A nanobody against a Sphingobacterium DUF4469 protein

The target was a DUF4469 domain-containing protein from Sphingobacterium, possibly a single domain of it. Its binding site was a mostly helical surface that mixed hydrophobic side chains with asparagines, arginines and lysines.

Target sequence: MAKQESLVKIRGTIGDLSFSKHRERGYEVRMKGGVDRARIMSDPNFERTRENMSEFASATQMAKVIRLQLNNLSRGVADKSFRNRLVSTVYRIQKADTVSPRGQRTFRPENSGQLKGLEINGASSLRFMFGGDLPTAYDRSSGEVTLNIPEFNPREKVTLLEGATHVQFTLAAVEQALDMDDLPRPEVQHSSYIPLIGVHQAETIQVNLPPATDKVVYILVGISTYQEANGAFYPLKNNPHNALTIVDVDLP

Starting nanobody sequence: QVQLQESGGGLVQPGGSLRLSCAASGFDPFDSLLSWVRQAPGEGREWVSSIMVLVGEIYYADSVKGRFTIARDNVKNTLYLLMDSLKSDDTAVYYCARRPILDPSQGFSWGQGTQVTVSS

Folding the sequences together gives this model.
């Protein structure tokens, strides 16, 4: 890098030479450096790539909102692929946006239905762990959400894991957040600890959301495994097939 | 650390075919655009094709649509460019390139390139 020593100081680029002023080094001249990134990014042939990269970034931000909203509920259940699968799902939801121009398509609440069936744990599913029905009901006007756990024989309905003595169902429901400024917490309720021996009597559990919400609602059902010792219940950490699924997405 | 190593270039006659490979590793698939970019003698770099790795979306420059195919093998971490119906205008050094999608201030990381020469 050479210094400018002329009577006239120049700023800018002339041919392959760049002229600049540096606070400490004074006036300088350098060989002009091209930034191939800027030329490629502005190429008209790259337009669709730019548009979809922008929409991908938007999908990542909305997926983060959802992930943070579910953070405490998903802890210990989510597999390493969850973040990526959620981003991919949100990206697909954004493509259903018929209102915004390409490159600006966004997550619209009315298209939230594609979140139904999302597994928080990609290595396990609710249906893998439990072979029976787990019907849920939601009354938007009252805010009441219920899970009706049927009478069942765990030996017939539960995937049996070495060391497990009990299972517990989880019901959760939450109003959709659309940004980081307002993150409603899930309302969570758990079943009794259900022994894997014998027949479990039917059990209903319930959570309550604000009545008459105008937001999309997510309903989640999970199953977790435990080992009982001396009256205390310990999560089964060595074989974590715990499952948590968005079983319903209720549009207002 | 991003590592990109191209291979498969060579001399081919017009109308011929080649397959380029790029061993591509050291990046987060969540946040990656992988590309083929070419540079003919005396020219600037010209974008050829890209794939957004996580979602699998594929893009081509108009000059290569219908003749070139980009593909990726996630198991081998290898990016391919299948080139058919080659023309003399396709003569260039072909680079494998990666950039993050989420940080707009970052540019491409580049391989060393592989020469493709289309001549009779």
């Amino acid at each position: 890098m050479a210094k400018q020593e002329s009577l006239v100081k120049i700023r800018g680029t002339i041919g392959d030479l760049s002229f600049s002023k540096h606070r400490e080094r004074g006036y300088e001249v350098r060989m002009k450096g091209g930034v191939d990134r800027a030329r490629i990014m502005s190429d008209p042939n790259f337009e669709r790539t730019r548009e979809n990269m922008s929409e991908f970034a938007s999908a990542t931000q909305m997926a983060k909102v959802i992930r943070l909203q579910l953070n405490n509920l998903s802890r210990g259940v989510a597999d390493k692929s969850f973040r990526n699968r959620l981003v991919s799902t949100v990206y697909r939801i954004q493509k259903a946006d018929t209102v915004s121009p390409r490159g600006q398509r966004t997550f619209r609440p009315e298209n939230s239905g594609q979140l139904k069936g999302l597994e928080i744990n990609g290595a396990s599913s609710l249906r893998f762990m439990f072979g029976g029905d787990l019907p849920t009901a939601y009354d938007r006007s009252s805010g009441e959400v219920t899970l009706n756990i049927p009478e069942f024989n765990p030996r017939e309905k539960v995937t049996l894991l070495e060391g497990a003595t009990h299972v517990q169902f989880t019901l959760a429901a939450v109003e959709q957040a659309l940004d980081m400024d307002d993150l409603p917490r899930p309302e969570v309720q758990h079943s009794s600890y259900i022994p894997l021996i014998g027949v479990h009597q039917a059990e209903t559990i319930q959570v309550n959301l604000p009545p008459a919400t105008d937001k999309v609602v997510y309903i989640l059902v999970g199953i977790s495994t435990y080992q009982e010792a001396n009256g205390a219940f310990y999560p089964l950490k060595n074989n974590p097939h715990n499952a948590l699924t968005i079983v319903d997405v209720d549009l207002p | 650390q991003v590592q990109l190593q191209e291979s498969g270039g060579g001399l081919v006659q017009p109308g011929g075919s080649l397959r380029l490979s790029c061993a591509a590793s050291g990046f987060d698939p969540f946040d990656s655009l992988l590309s083929w970019v070419r540079q003919a003698p005396g020219e600037g770099r010209e974008w050829v094709s890209s794939i957004m790795v996580l979602v699998g979306e594929i893009y081509y420059a108009d000059s290569v649509k219908g003749r070139f195919t980009i593909a990726r093998d996630n198991v081998k971490n290898t990016l391919y460019l299948l080139m058919d119906s080659l023309k003399s205008d396709d003569t260039a050094v072909y680079y494998c390139a990666r950039r993050p999608i989420l940080d707009p201030s970052q540019g491409f990381s580049w391989g060393q390139g592989t020469q493709v020469t289309v001549s009779s």

Every structure and outcome here was computed, and no affinity was measured. Residues are numbered sequentially along each chain, without an antibody numbering scheme.

In the starting model, the binder's three CDR loops gathered around target M53 and F56, while its framework lay against target I40, N45 and F46. Each mutant was made from, and compared with, the best design so far, called the working design.

With L54N in CDR2, the binder was predicted to underperform the working design. Binder L54 had rested against target F56, N84 and V87, whereas asparagine reached only F56. A polar amide was probably a poor substitute for leucine on this largely nonpolar patch, and a new contact between binder F30 and target F56 did not compensate. Leucine stayed.

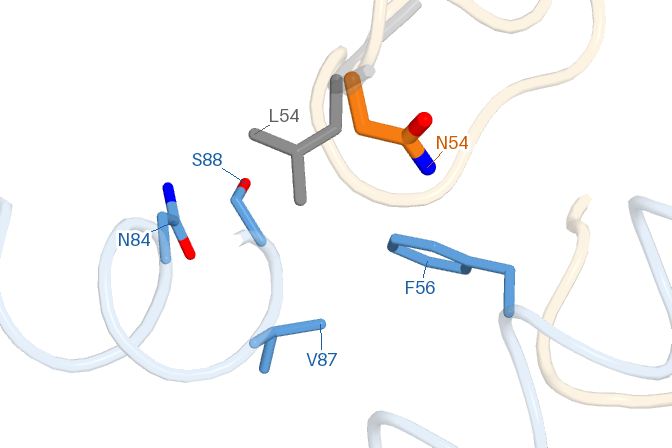
L54N is shown with the old side chain in gray, the new one in orange, and target F56, N84, V87 and S88 in blue. Throughout, dashed lines are the polar contacts of just the one model drawn; the discussion ignores those that don't recur across predictions.

Within CDR1, the F30D edit increased predicted affinity. The phenylalanine had touched target T60, R83, N84 and V87. Aspartate kept only N84, but formed a hydrogen bond with it. A negative charge may also have suited the neighborhood of target R83. The binder's pose shifted as well, so the gain could not be assigned to the hydrogen bond alone. F30D entered the working design.

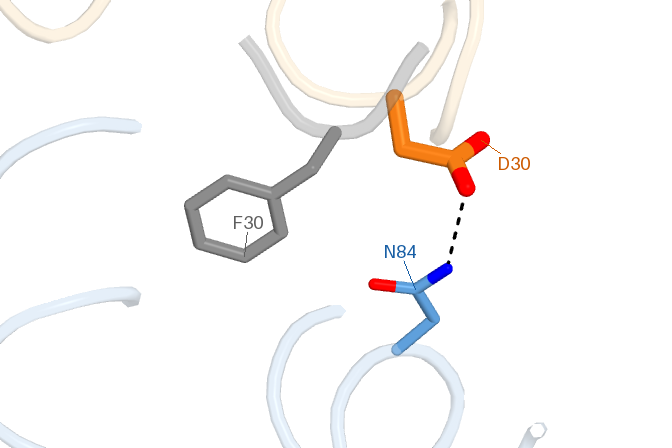
F30D is shown beside target N84, with the old binder laid onto the new pose.

In silico, G107D in CDR3 left affinity about the same. Glycine had only grazed target K32, G33 and R37, and aspartate settled against R37. An acid beside an arginine is often favorable, but this contact brought no clear benefit, and the edit was set aside.

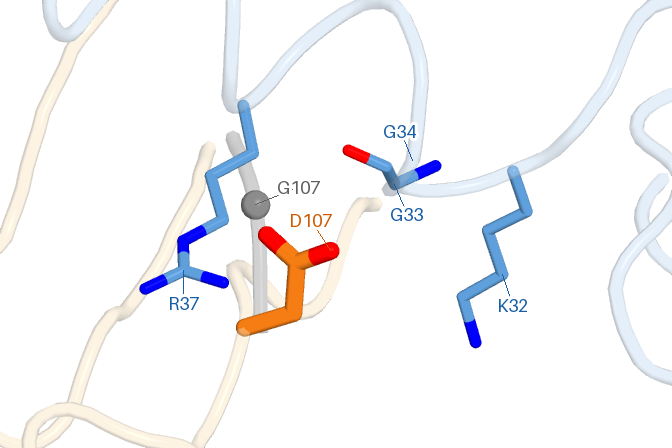
G107D is shown with target K32, G33, G34 and R37.

For the V55T mutant in CDR2, the computed result was a large loss of binding. Valine had sat against the rings of target F56 and Y91, and the mutant could not be placed confidently on the target. Threonine has nearly the shape of valine, with a hydroxyl replacing a methyl, which suggested that polarity was the problem. Valine was retained.

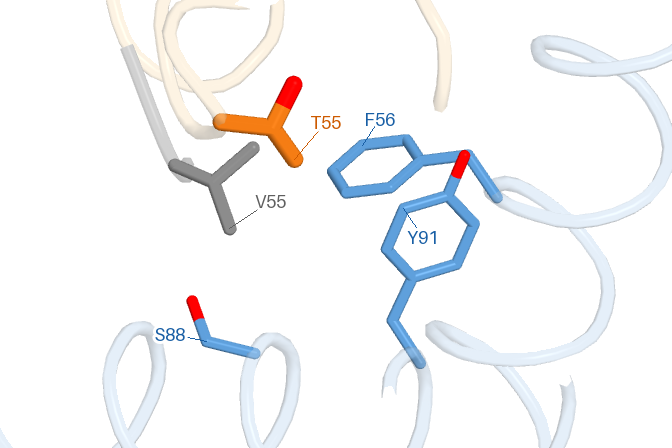
V55T is shown with target F56, S88 and Y91.

Following Y59W in CDR2, the target was expected to be bound far more weakly. Tyrosine had lain along target R48, T49 and N52 and hydrogen-bonded to N52. Tryptophan is bulkier and lacks the hydroxyl, so it may have spoiled both the fit and the bond, although there was no reliable pose in which to check. The edit was dropped.

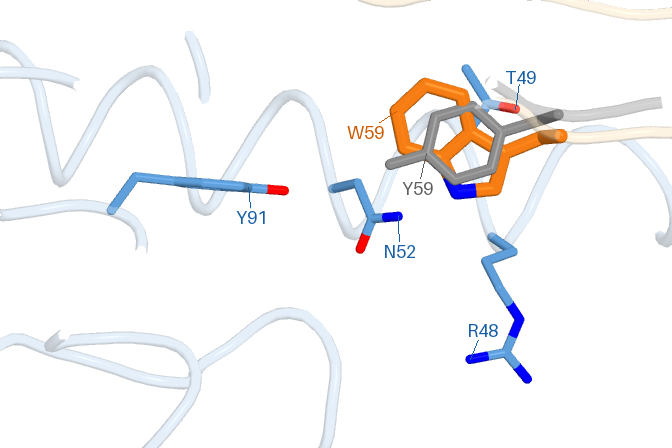
Y59W is shown with target R48, T49, N52 and Y91.

Carrying F108L in CDR3, the binder was predicted to fall far short of the working design. Binder F108 had covered target I40, and with leucine the model found no convincing arrangement. Leucine is also hydrophobic, so the ring's size or flat face probably mattered. Phenylalanine stayed.

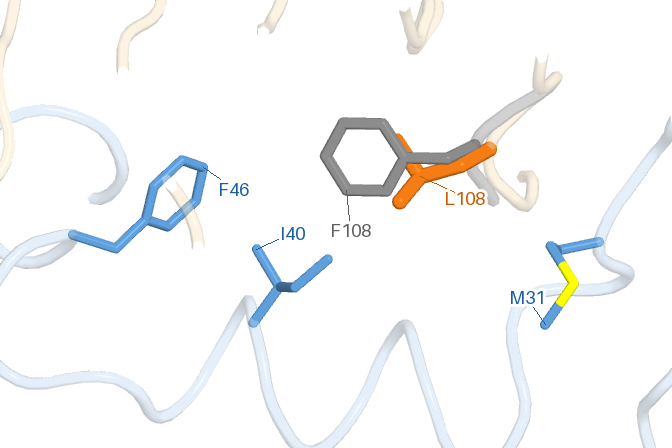
F108L is shown with target M31, I40 and F46, with the mutant laid onto the earlier design's pose.

At the neighboring CDR3 position, S109E did not appreciably alter modelled affinity. Neither serine nor glutamate made lasting contact with the target, so the added charge apparently had no partner. The edit was not kept.

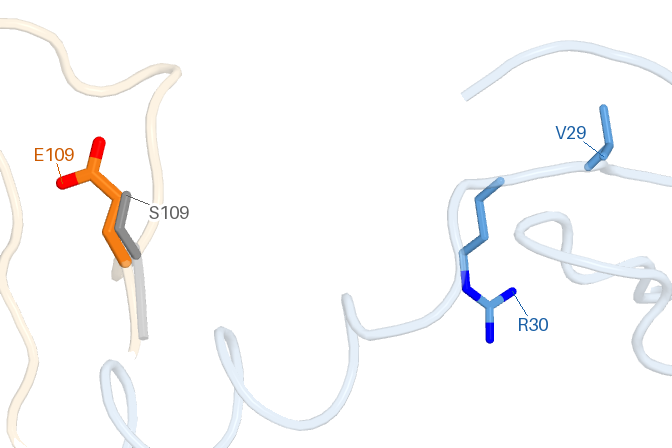
S109E is shown with target V29 and R30.

By computation, R99L in CDR3 raised affinity. Binder R99 had leaned on target M53 while holding its positive charge close to target R37. Leucine preserved the methionine contact and presumably relieved the repulsion. Elsewhere, binder W47 picked up contact with target I40, and binder F108 with target R37. R99L joined F30D in the working design.

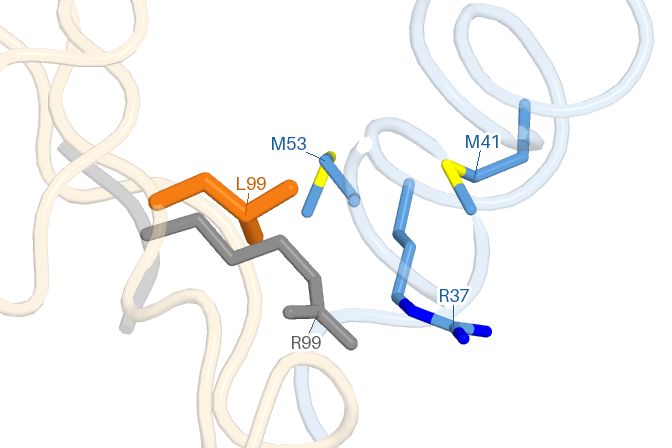
R99L is shown with target R37, M41 and M53.

Predicted binding for the Q106G mutant in CDR3 came out level with the working design. Glutamine had only brushed target K32, and glycine made no persistent contact. Binder F108 also lost touch with target R37, at little apparent cost. The glutamine side chain seemed to contribute little, but removing it gained nothing, so it remained.

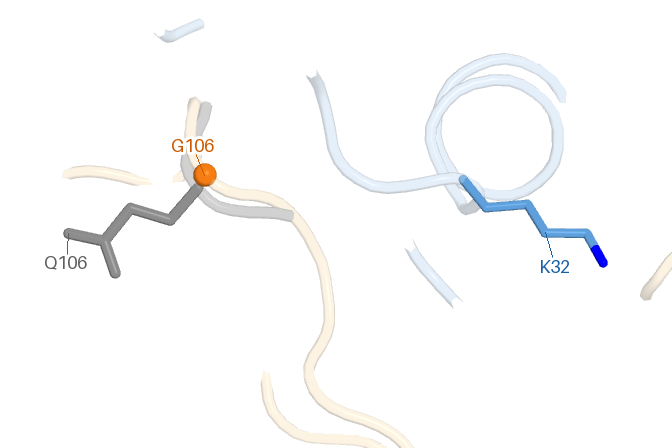
Q106G is shown with target K32.

After L33F in CDR1, the target was predicted to be held far less well. Leucine had nestled among target F46, T49 and M53, and the mutant gave no trustworthy complex. A likely explanation was that this space could not accommodate a larger, rigid ring. Leucine was retained.

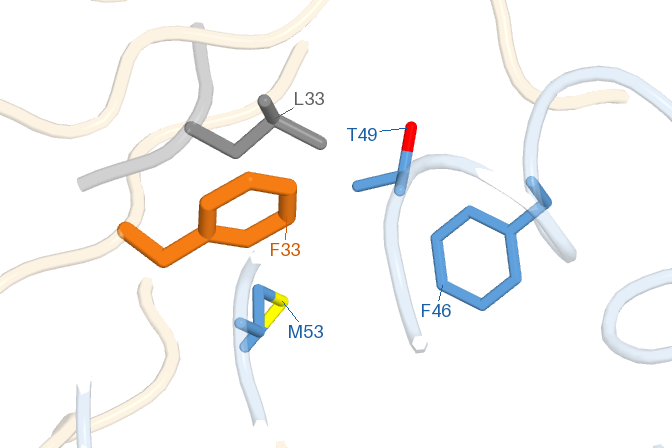
L33F is shown with target F46, T49 and M53.

With M52S in CDR2, the binder was expected to perform far below the working design. Methionine had stretched across target N52, M53 and F56, in the middle of the site. Serine is short and polar and probably left that surface uncovered, though the mutant's placement was too uncertain to confirm this. The edit was dropped.

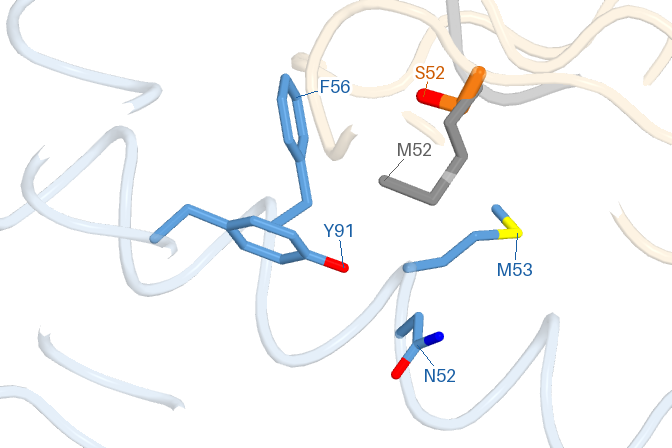
M52S is shown with target N52, M53, F56 and Y91, with the mutant laid onto the earlier design's pose.

Also within CDR2, E57I sharply decreased predicted affinity. Glutamate had hydrogen-bonded to target N52 and Y91, rested against Y91 and formed a salt bridge with target K95. Isoleucine's side chain can supply none of those polar interactions, which plausibly explained why no dependable pose emerged. Glutamate stayed.

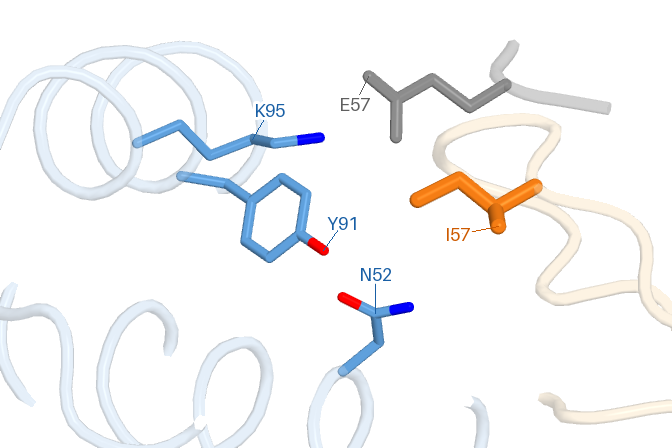
E57I is shown with target N52, Y91 and K95.

In silico, G107D, now made on the design carrying F30D and R99L, raised affinity. Glycine had scarcely reached target R37, while aspartate lay against both G33 and R37. The backbone of binder Q106 gained a hydrogen bond to target R37, binder M52 reached target Y91, and binder D31 formed a salt bridge with target R83. Only R99L distinguished this mutant from the earlier, neutral G107D mutant, so removing the binder's arginine may have let the loop settle more closely around target R37. An edit's value can depend on its neighbors, and this time G107D was carried forward.

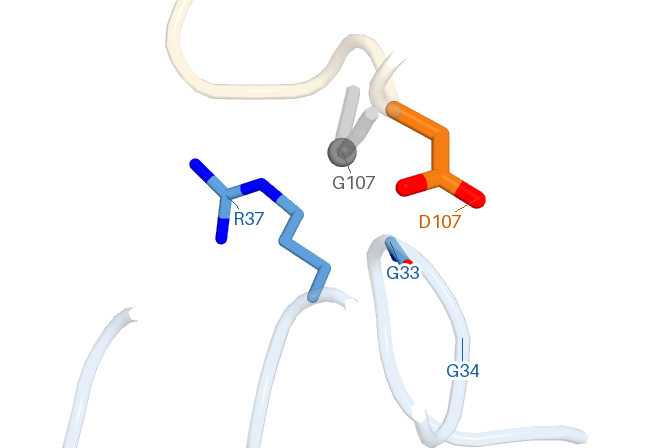
G107D is shown with target G33, G34 and R37.

For the L102S mutant in CDR3, modelled binding showed a loss relative to the working design. Leucine had covered target F56, A57 and T60, whereas serine kept no stable contact, probably because it was too short and polar for this patch. The salt bridge from binder D31 to target R83 also disappeared. Leucine was retained.

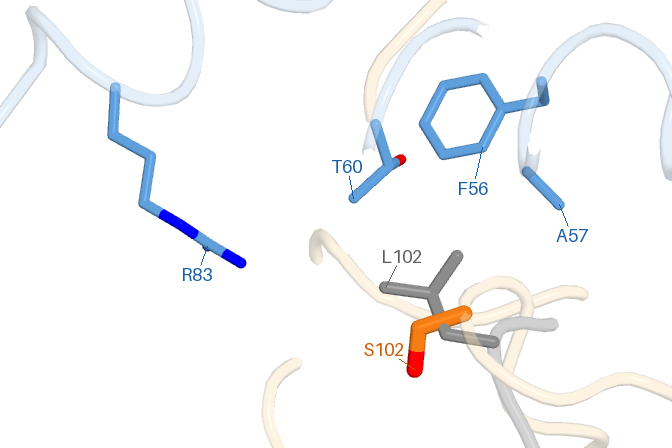
L102S is shown with target F56, A57, T60 and R83.

Following I101V in CDR3, the target was expected to be bound less well. Isoleucine had touched target M53 and F56, and valine, one carbon smaller, reached only F56. Binder D31, M52 and L102 also lost their respective contacts with target R83, Y91 and A57, suggesting that a small gap had loosened the wider interface. Isoleucine stayed.

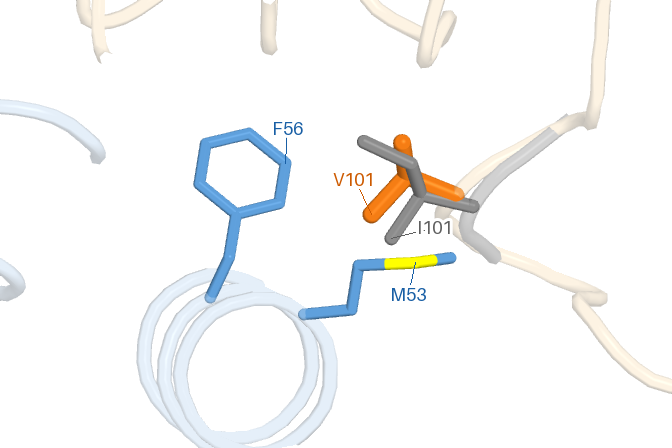
I101V is shown with target M53 and F56.

The best design overall carried F30D, R99L and G107D. It was predicted to bind far better than the starting nanobody, and its interface was modelled with confidence.

Final sequence: QVQLQESGGGLVQPGGSLRLSCAASGFDPDDSLLSWVRQAPGEGREWVSSIMVLVGEIYYADSVKGRFTIARDNVKNTLYLLMDSLKSDDTAVYYCARLPILDPSQDFSWGQGTQVTVSS

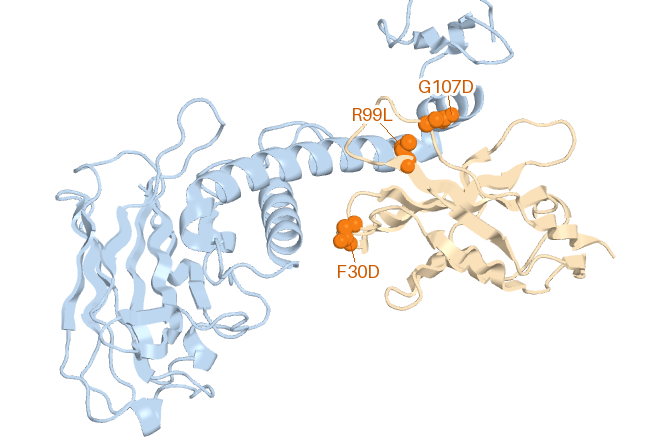
The whole final complex is shown with the target in pale blue, the binder in pale orange, and the side chains changed by F30D, R99L and G107D as orange spheres.

For this target, the predictions favored a closely fitted hydrophobic center. Binder L33, M52, L54, V55, L99, I101 and L102 covered the surface around target M53 and F56, while aromatic F108 joined framework V37, W47 and W110 around target I40. Beside that center, they favored specific polar partners: binder E57 for target N52, Y91 and K95, and binder Y59 for target N52.

At the edges, the predictions favored acidic side chains, with binder D30 at target N84, D31 at target R83 and, once L99 was present, D107 at target R37. Binder positions 106 and 109 were indifferent to the edits tried. The things to avoid, by these predictions, were a positive charge at binder position 99, polar replacements at 52, 54, 55 and 102, smaller side chains at 101 and 108, bulkier ones at 33 and 59, and a hydrophobic replacement for the glutamate at 57.